# Antibody Fv variants against the ICEBs1 excisionase of Oceanobacillus oncorhynchi

Target sequence: MTNSKEFLDRDDVMQILDCSRNKAYTIIRDLNKEMEDEGYYVVQGKVNRKKFEDKFVYHGSKAKLETV

Starting Fv (VH and VL, each numbered sequentially): VH: QVQLVQSGAEVKKPGSSVKVSCKASGGSVSKLIISWVRQAPGQGLEWMGWILQILGRRNYAQKFQGRVIITADESSNTAYMELNSLKSEDTAVYYCAKTIFYHDDDDSFTINQILGIWGQGTMVTVSS VL: DIVLTQTPLSLPVSLGDQASISCRSSQSLLDSNGNNYLHWYLQKPGQSPKLLIYKASNRASGVPDRFSGSGSGTDFTLKISRVEAEDLGVYFCSQSLDPFRATFGAGTKLELK

In silico complex, binder last:
């Protein structure tokens, strides 16, 4: 059973992006500020998965992706 | 350090399917971007697709769309590549590889398909 | 449809020689942030490919400083200042400007004369 996490924690971001603990924290903080500025509720210490994807994982691609 | 260990060589008949495994250690397969790349004998490298399971995302090269299925199983910490309707031209060594991100000072995190960690390869021979 | 063209396809050398390998892209690999999404791999005989150079000029971990990459946009070069026996094999360039359609050059075989 695989759950697509709705929110990613710091360890998730660290492993996905091969980044340091401090970098992962900064990424989460900065994305959550963007979410708050847009009027959305944030979960402390975590980043919305869809916001993360839009910013980092598929942002430069024009191709459709198949959901696993 | 992440390591990728692949299943052994396979001999297949045309029209059949093959499923190659890629077991991860030193990291959770669900959080790794795993690509599959093949190399026909004496030929260059051909990218097939990738998966990032924790986000529920995968992508296939257009040439393989409809014939390839890339999956990951968190319980066994193993990624799989299944290629259906095999033909003789599918004879190749199949590699799994992990994307590595290199971060610069500009904080740009655009995805780069930089394949920094490779499995040992799995020879798949398709013959009648 | 980004096409990478490597020259030469075969490069015979003597140990200690300098070697130079070209990769040309059908379109610019330079993004708006100044990054060139061109990478170099070495595949030694009987082995998996191994990353050498990423983003045109950066050596991957553990890669000796006799390897250097240069170039920008469409024209890229890999140089080996003094070829050693362990450097023999096939060198591939690869682009990742399109993260969903990565492509590789045809390869350059570095071999002894």
């Amino acid at each position: 059973m695989t759950n697509s996490k709705e929110f990613l924690d710091r360890d998730d971001v660290m492993q996905i992006l091969d980044c340091s603990r401090n970098k992962a924290y900064t990424i989460i903080r900065d994305l959550n500020k963007e979410m708050e500025d847009e009027g959305y509720y944030v979960v402390q210490g975590k980043v919305n998965r869809k916001k993360f994807e839009d910013k980092f994982v598929y942002h430069g691609s024009k191709a459709k992706l198949e959901t696993v | 350090q992440v390591q990728l260990v692949q299943s052994g060589a396979e001999v297949k008949k045309p029209g059949s399917s093959v499923k190659v495994s890629c077991k991860a250690s030193g990291g959770s397969v669900s959080k790794l971007i795993i690509s599959w790349v093949r190399q026909a004998p004496g030929q260059g490298l051909e990218w097939m697709g990738w998966i990032l399971q924790i986000l529920g995302r995968r992508n296939y090269a257009q040439k393989f769309q409809g014939r390839v299925i890339i999956t990951a199983d968190e319980s066994s910490n193993t990624a799989y590549m299944e290629l259906n309707s095999l033909k003789s031209e599918d004879t190749a060594v199949y590699y799994c590889a992990k994307t590595i991100f290199y971060h610069d000072d500009d904080d740009s995190f655009t995805i780069n398909q930089i394949l920094g960690i490779w499995g040992q390869g799995t020879m798949v021979t398709v013959s009648s | 449809d980004i096409v990478l063209t490597q020259t030469p396809l075969s490069l015979p050398v003597s140990l200690g020689d300098q070697a130079s390998i070209s990769c040309r892209s059908s379109q610019s690999l330079l993004d708006s942030n100044g990054n060139n999404y061109l990478h170099w791999y070495l595949q030694k005989p009987g082995q998996s490919p191994k990353l050498l150079i990423y983003k045109a000029s950066n050596r991957a971990s553990g890669v000796p400083d006799r390897f250097s990459g240069s170039g920008s946009g469409t024209d890229f070069t890999l140089k080996i200042s003094r070829v050693e026996a362990e450097d023999l094999g096939v060198y591939f360039c690869s682009q990742s400007l399109d993260p969903f359609r990565a492509t590789f050059g045809a390869g350059t075989k570095l071999e002894l004369k």

All structures and changes in binding described here were predicted by computation, not measured.

## The CDR3 loops near target Phe56 to Ser61

The first variant had tyrosine in place of VH Ile111. Computed binding was essentially unchanged, and the starting design remained the current lead. The isoleucine, in CDR-H3, had rested against target Val57, whereas the larger tyrosine only grazed target Phe56.

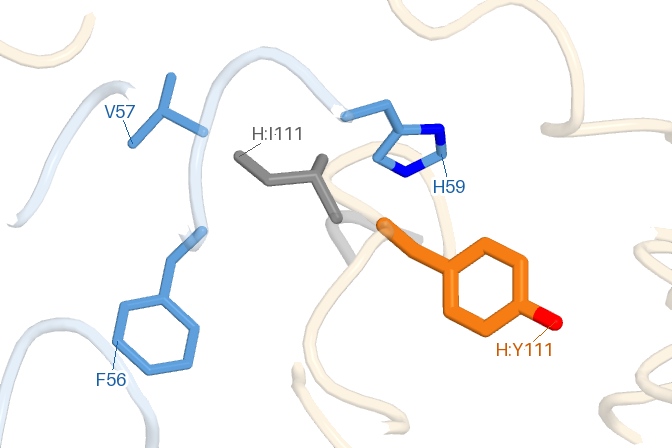
Tyrosine (orange) in place of VH Ile111 (gray), with target Phe56, Val57 and His59 (blue). Here and below, any dashes link polar atoms that lie close in one sampled model; the text goes by what most predictions agree on, which may be fewer bonds.

Valine in place of VH Ile111 was comparable to the current lead by the score and was not retained. It contacted target Phe56 and Val57 and formed a main-chain hydrogen bond with the former. Losses in CDR-H2 may have offset this, including the salt bridge from VH Arg58 to target Glu66.

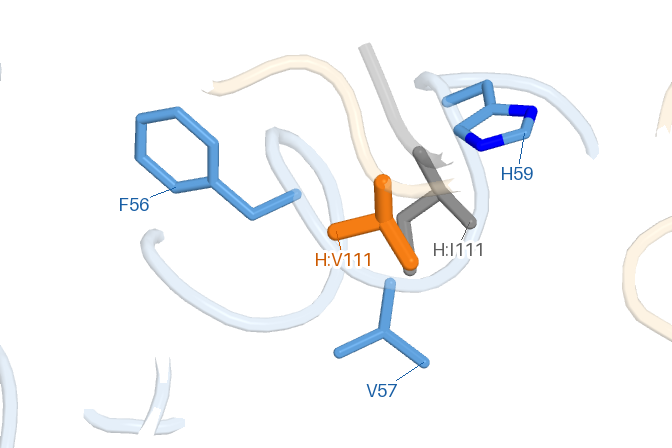
Valine in place of VH Ile111, with target Phe56, Val57 and His59.

With glycine in place of VL Pro99, computed binding went up, and this variant became the current lead. The CDR-L3 proline had made no consistent target contact, and glycine only brushed target His59. Elsewhere, VH Leu55 gained a backbone hydrogen bond to target Arg49 and exchanged contact with target Glu53 for Phe56. Glycine permits backbone conformations that proline forbids, so the benefit plausibly came from letting the loops settle differently.

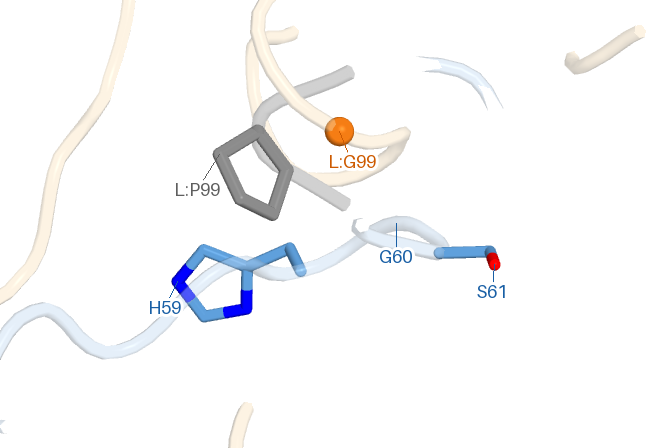
Glycine in place of VL Pro99, with target His59, Gly60 and Ser61.

## CDR-H1 and the other binding loops

The next variant combined histidine in place of VH Lys31, tyrosine in place of VL Asn33 and phenylalanine in place of VL Leu97. It performed about as well as the current lead in silico and was set aside. In CDR-H1, a salt bridge to target Asp12 became a hydrogen bond, while packing against target Asp12 and Gln15 persisted. Both new VL rings made only glancing contacts, and VL residue 97 left target His59. The binding pose also shifted, separating VH Trp50 and Ile51 from target Leu65 and Val68.

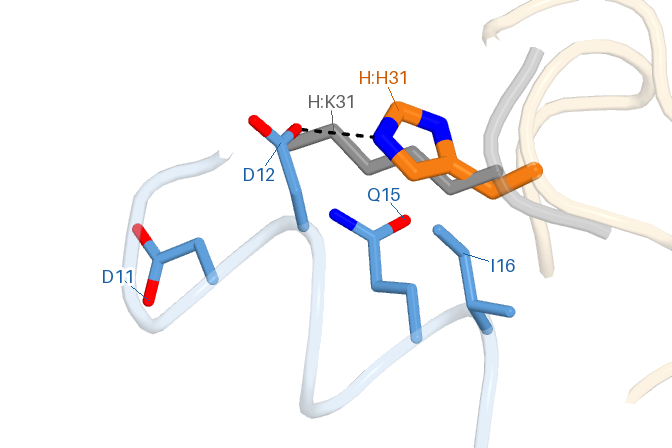
Histidine in place of VH Lys31, with target Asp11, Asp12, Gln15 and Ile16.

Asparagine in place of VH Leu55, tryptophan in place of VH Phe109 and leucine in place of VL Phe100 were introduced together. Computed binding went down sharply, and all three were discarded. The complex could not be modelled reliably, so the new contacts were unknown. VH Leu55 had lain against target Arg49, Phe52 and Phe56, VH Phe109 against a patch including target Leu17, Ile27 and Phe56, and VL Phe100 against target Tyr58 and Leu65. A polar amide or a bulkier ring may have fitted these largely nonpolar surfaces poorly.

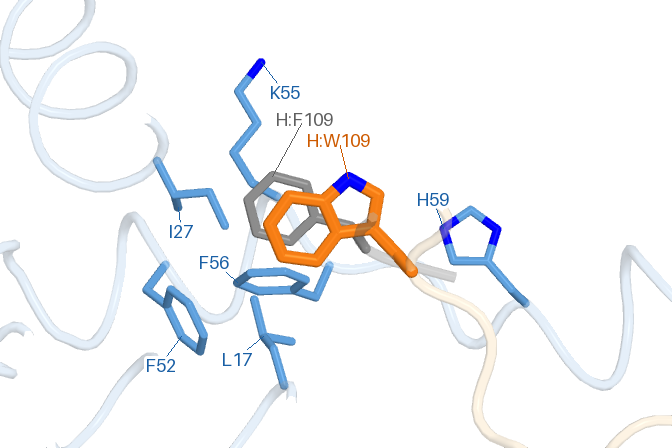
Tryptophan in place of VH Phe109, with target Leu17, Ile27, Phe52, Lys55, Phe56 and His59.

A variant with histidine in place of VH Lys31, isoleucine in place of VL Ser96 and glutamine in place of VL Asp98 outperformed the current lead in silico and succeeded it. VH His31 again hydrogen-bonded to target Asp12. Neither original VL residue had held a stable contact, and of their successors only the glutamine reached the target, lightly, at Gly60 and Ser61. Other contacts rearranged, with VH Trp50 meeting target Val57 and VH Ser108 meeting target Ile27. The gain may have been indirect and could not be assigned to one replacement.

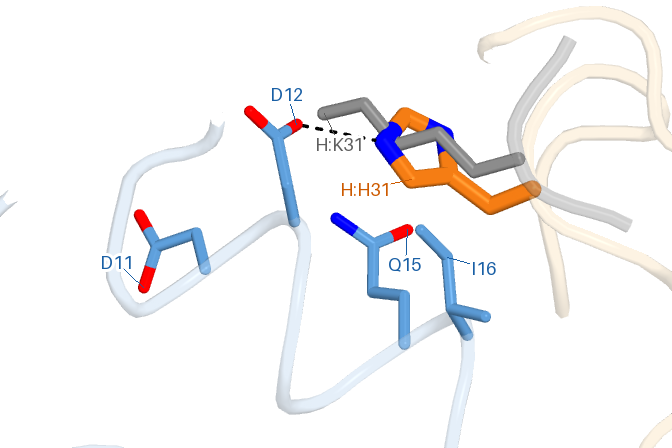
Histidine in place of VH Lys31, shown with target Asp11, Asp12, Gln15 and Ile16.

Arginine in place of VH Lys98, tryptophan in place of VH Phe101 and phenylalanine in place of VL Tyr37 gave a variant that was far inferior by the score and was dropped. Arginine preserved the salt bridge to target Asp18, and VL residue 37 had no lasting contact in either form. Tryptophan stayed on target Leu17 and reached target Phe56 and the Ile16 backbone, but lost the packing and backbone hydrogen bond at target Asp18. VH Ser108 also left target Ile27 and Asp30, suggesting a wider disturbance of CDR-H3.

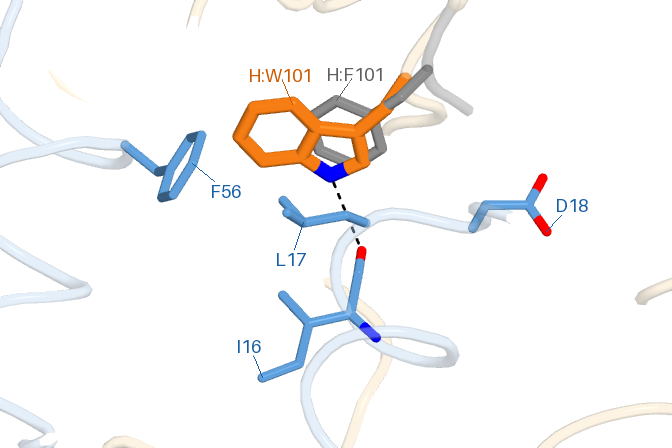
Tryptophan in place of VH Phe101, with target Ile16, Leu17, Asp18 and Phe56.

## CDR-H2 and CDR-L3 along the target's C-terminal region

With glycine in place of VH Arg57, isoleucine in place of VL Ser32 and tryptophan in place of VL Phe100, computed binding stayed about level, and the current lead stood. Removing the arginine eliminated both a salt bridge to target Glu53 and a like-charge approach to target Arg49, effects that may have cancelled. The tryptophan kept contact with target Val57 and added packing and a hydrogen bond at target Phe56, while the isoleucine merely skimmed target Lys64 and Glu66.

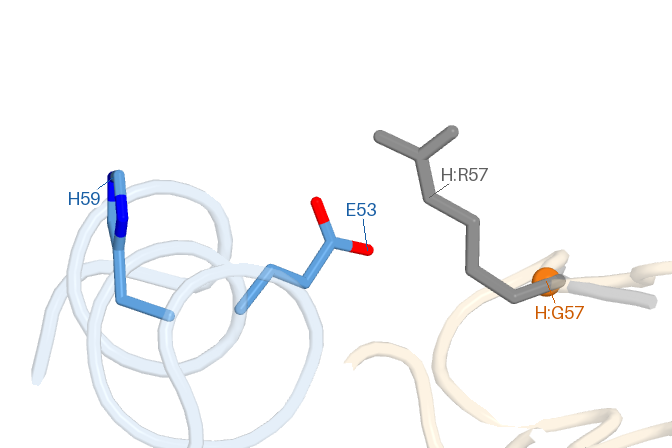
Glycine in place of VH Arg57, with target Glu53 and His59.

Another variant carried threonine in place of VH Arg58, phenylalanine in place of VL Leu97 and leucine in place of VL Phe100. It was superior by the score and became the current lead. The arginine had by then lost its regular contacts, whereas threonine formed a main-chain hydrogen bond with target Glu66 and lay against target Val68. VL Phe97 met target His59 from a previously unengaged position. VL Leu100 maintained packing on target Val57 and bonded to its backbone, while VL Gly99 bonded to that of target Tyr58. This pairing of main chains was a plausible source of the shared benefit.

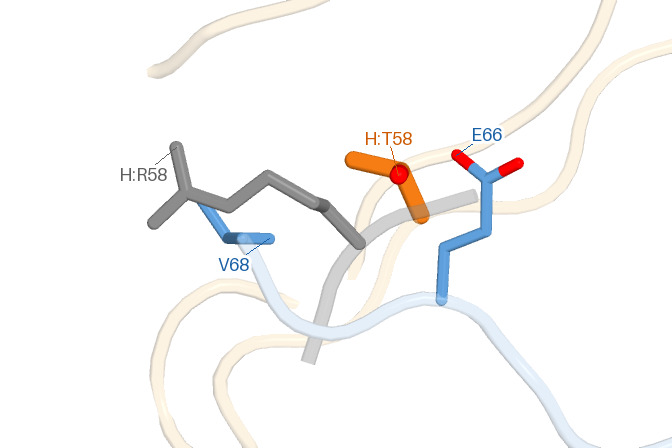
Threonine in place of VH Arg58, with target Glu66 and Val68.

## CDR-H3 against the target helices

Valine in place of VH Ile111 was then examined in this background. It made no appreciable difference in silico and was not kept. The isoleucine now lay against target His59, and valine retained that contact while adding target Phe56, so either branched side chain appeared to fit.

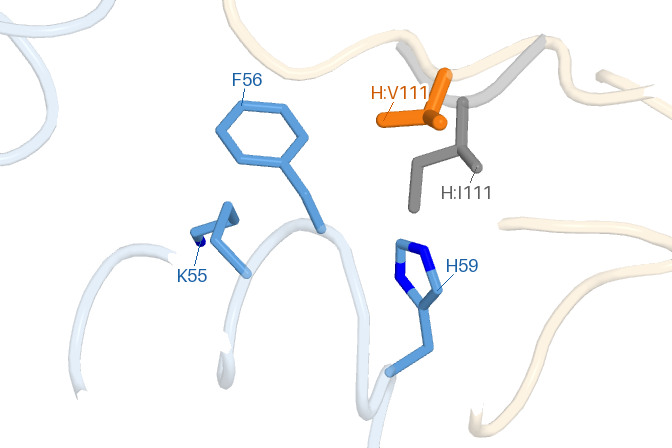
Valine in place of VH Ile111, with target Lys55, Phe56 and His59.

When leucine in place of VH Phe109 accompanied valine in place of VH Ile111 and histidine in place of VL Tyr37, computed binding went up, and all three entered the current lead. Leucine kept the ring's contacts with target Asp30, Leu31, Glu34 and Lys55 but exchanged target Phe56 for Ile27. VH residue 111 moved from target His59 to Phe56, and VL residue 37 remained unengaged. Because valine alone had been neutral, the gain probably required another of the replacements, perhaps through a better fit of leucine against the helix.

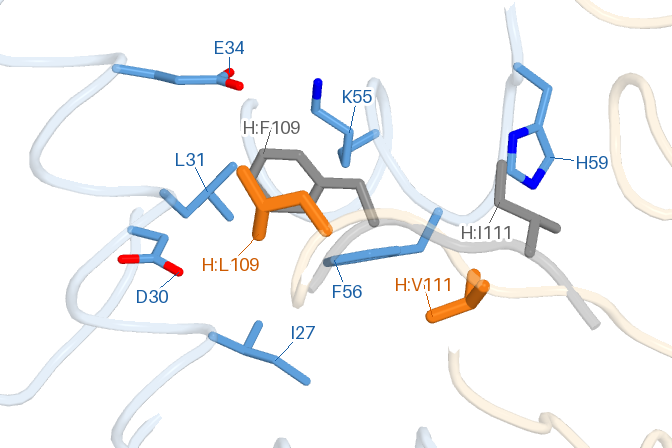
Leucine in place of VH Phe109 and valine in place of VH Ile111, with target Ile27, Asp30, Leu31, Glu34, Lys55, Phe56 and His59.

A variant with lysine in place of VH His31, phenylalanine in place of VH Gln53 and tryptophan in place of VH Leu109 underperformed severely in silico and was rejected. Lysine restored the salt bridge to target Asp12 but lost packing there and on target Ile16. The phenylalanine reached target Met1, where glutamine had grazed target Thr2 and Val68. Tryptophan retained most of leucine's contacts and hydrogen-bonded to target Asp30. However, VH Trp50 left target Leu65 and VH Gly56 lost its main-chain bond with target Val68, so the added bulk may have loosened the hold on the target's tail.

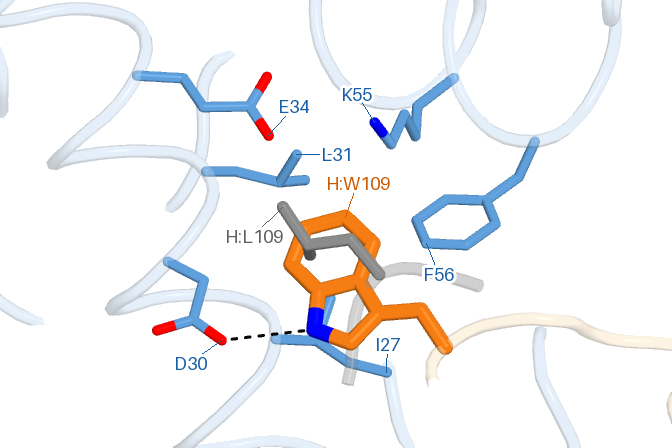
Tryptophan in place of VH Leu109, with target Ile27, Asp30, Leu31, Glu34, Lys55 and Phe56.

Lysine in place of VH His31 was next combined with tryptophan in place of VH Asp104 and lysine in place of VH Leu109. The result was far inferior by the score, leaving the current lead unchanged. VH Lys31 again traded packing for a salt bridge. The tryptophan lay against target Lys23 and Phe56, where aspartate had only brushed the former. VH Lys109 held none of leucine's contacts, despite the acidic target Asp30 and Glu34, and VH His103 detached from target Leu17 and Cys19. A charge was probably ill suited to the nonpolar surface of target Ile27 and Leu31.

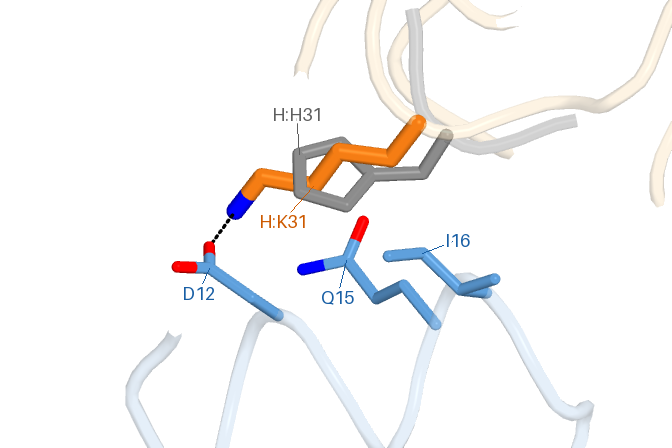
Lysine in place of VH His31, with target Asp12, Gln15 and Ile16.

## CDR-H3 beside target Ile16 to Asp18

With phenylalanine in place of VH Leu52, leucine in place of VH Phe101 and leucine in place of VL Phe97, computed binding went down, and the variant was not adopted. VH Phe52 turned a marginal contact into packing against target Ile16 and Val57. VH Leu101 kept target Leu17 and gained Phe56, but lost target Ile16 and the backbone hydrogen bond to Asp18. VL residue 97 moved from target His59 to Gly60 and Leu65. The new packing apparently did not compensate for the contacts lost.

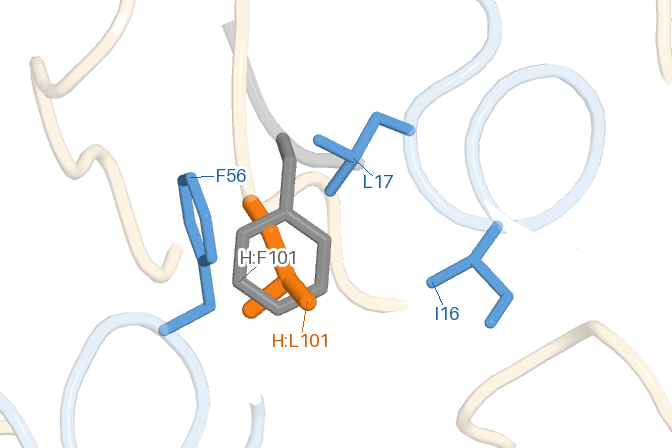
Leucine in place of VH Phe101, with target Ile16, Leu17 and Phe56 and the previous binder superimposed on the new pose.

Methionine in place of VH Thr99, valine in place of VH Ile100 and serine in place of VH Asp107 left the design roughly equivalent by the score, and none was carried forward. VH residues 99 and 100 only grazed target Asp18 before and after, and the serine added just a faint contact with target Lys23. These side chains seemed peripheral to the interface.

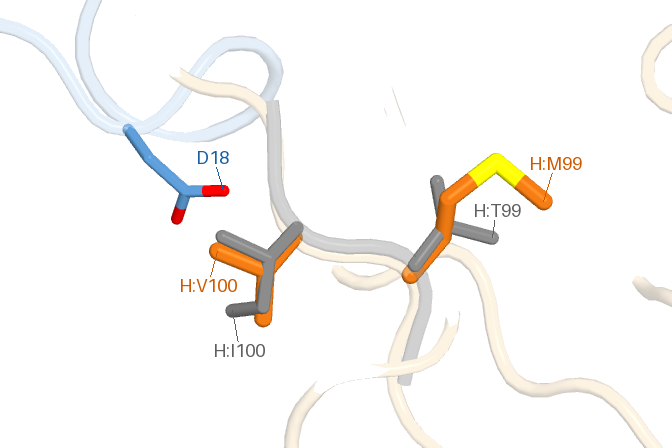
Methionine in place of VH Thr99 and valine in place of VH Ile100, with target Asp18.

A variant bearing tyrosine in place of VH Phe101, aspartate in place of VH Ser108 and arginine in place of VL Phe97 underperformed in silico and was discarded. Tyrosine preserved phenylalanine's contacts and added a hydrogen bond to the backbone of target Phe56, while arginine stayed on target His59 and hydrogen-bonded to it. Aspartate gained a backbone bond to target Lys23 but lost serine's packing on target Thr26 and Ile27 and its hydrogen bond to target Asp30. VH Leu109 also withdrew from target Asp30 and Glu34. Repulsion from this acidic helix face was a reasonable, though unisolated, explanation.

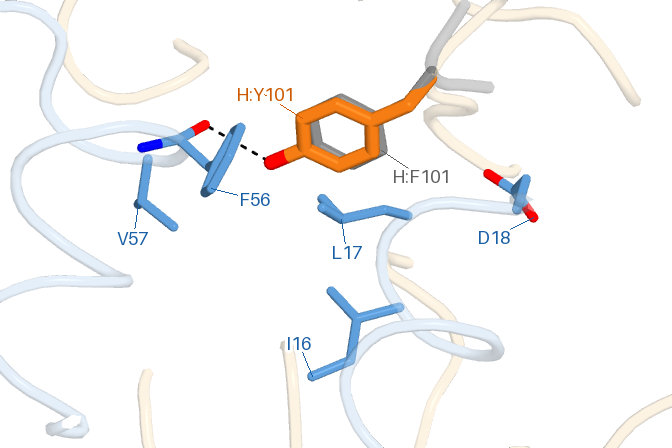
Tyrosine in place of VH Phe101, with target Ile16, Leu17, Asp18, Phe56 and Val57.

Methionine in place of VH Thr99 and valine in place of VH Ile100 were also combined with valine in place of VH Asn112. Computed binding hardly moved, and the current lead was retained. The first two positions again only brushed target Asp18, and the third had no persistent contact with either side chain.

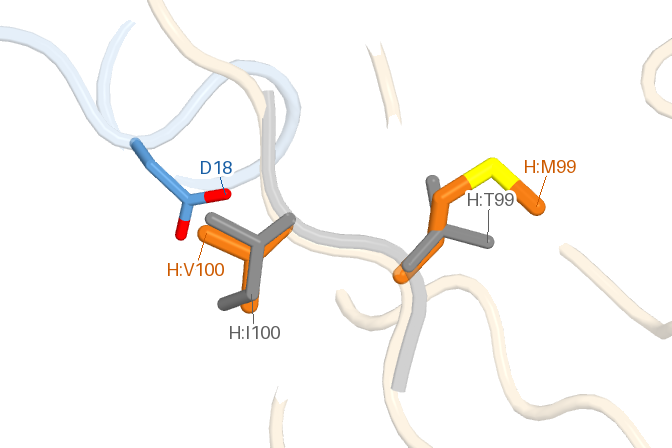
Methionine in place of VH Thr99 and valine in place of VH Ile100, shown beside target Asp18.

## The interface as a whole

The best design overall had this sequence: VH: QVQLVQSGAEVKKPGSSVKVSCKASGGSVSHLIISWVRQAPGQGLEWMGWILQILGRTNYAQKFQGRVIITADESSNTAYMELNSLKSEDTAVYYCAKTIFYHDDDDSLTVNQILGIWGQGTMVTVSS VL: DIVLTQTPLSLPVSLGDQASISCRSSQSLLDSNGNNHLHWYLQKPGQSPKLLIYKASNRASGVPDRFSGSGSGTDFTLKISRVEAEDLGVYFCSQIFQGLRATFGAGTKLELK

It far outperformed the starting Fv in silico, and its interface was predicted with confidence. It carried the replacements VH His31, Thr58, Leu109 and Val111, and VL His37, Ile96, Phe97, Gln98, Gly99 and Leu100. Only VL Gly99 had shown a benefit as a single replacement.

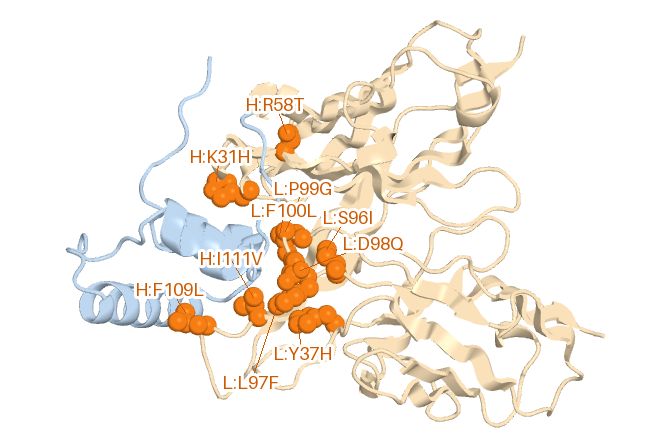
The final complex, with the target in pale blue, the binder in pale orange and side chains that differ from the start as orange spheres.

The predictions favored moderately sized nonpolar side chains on the target's helices: VH Leu55 against target Leu8 and Phe52, VH Phe101 against target Ile16 and Leu17, and VH Leu109 against target Ile27 and Leu31. They also favored main-chain pairing, from VL Gly99 and Leu100 at target Val57 and Tyr58, and from VH Gly56 and Thr58 at target Val68 and Glu66. Polar partners completed the modelled interface, with VH His31 at target Asp12, the positive VH Lys98 at target Asp18, VH His103 at the backbone of target Leu17 and the small, neutral VH Ser108 at target Asp30.

Proline was disfavored relative to glycine at VL 99. On the weaker evidence of combined replacements, the predictions also argued against asparagine at VH 55, tryptophan, leucine or tyrosine at VH 101, a negative charge at VH 108, and tryptophan or lysine at VH 109.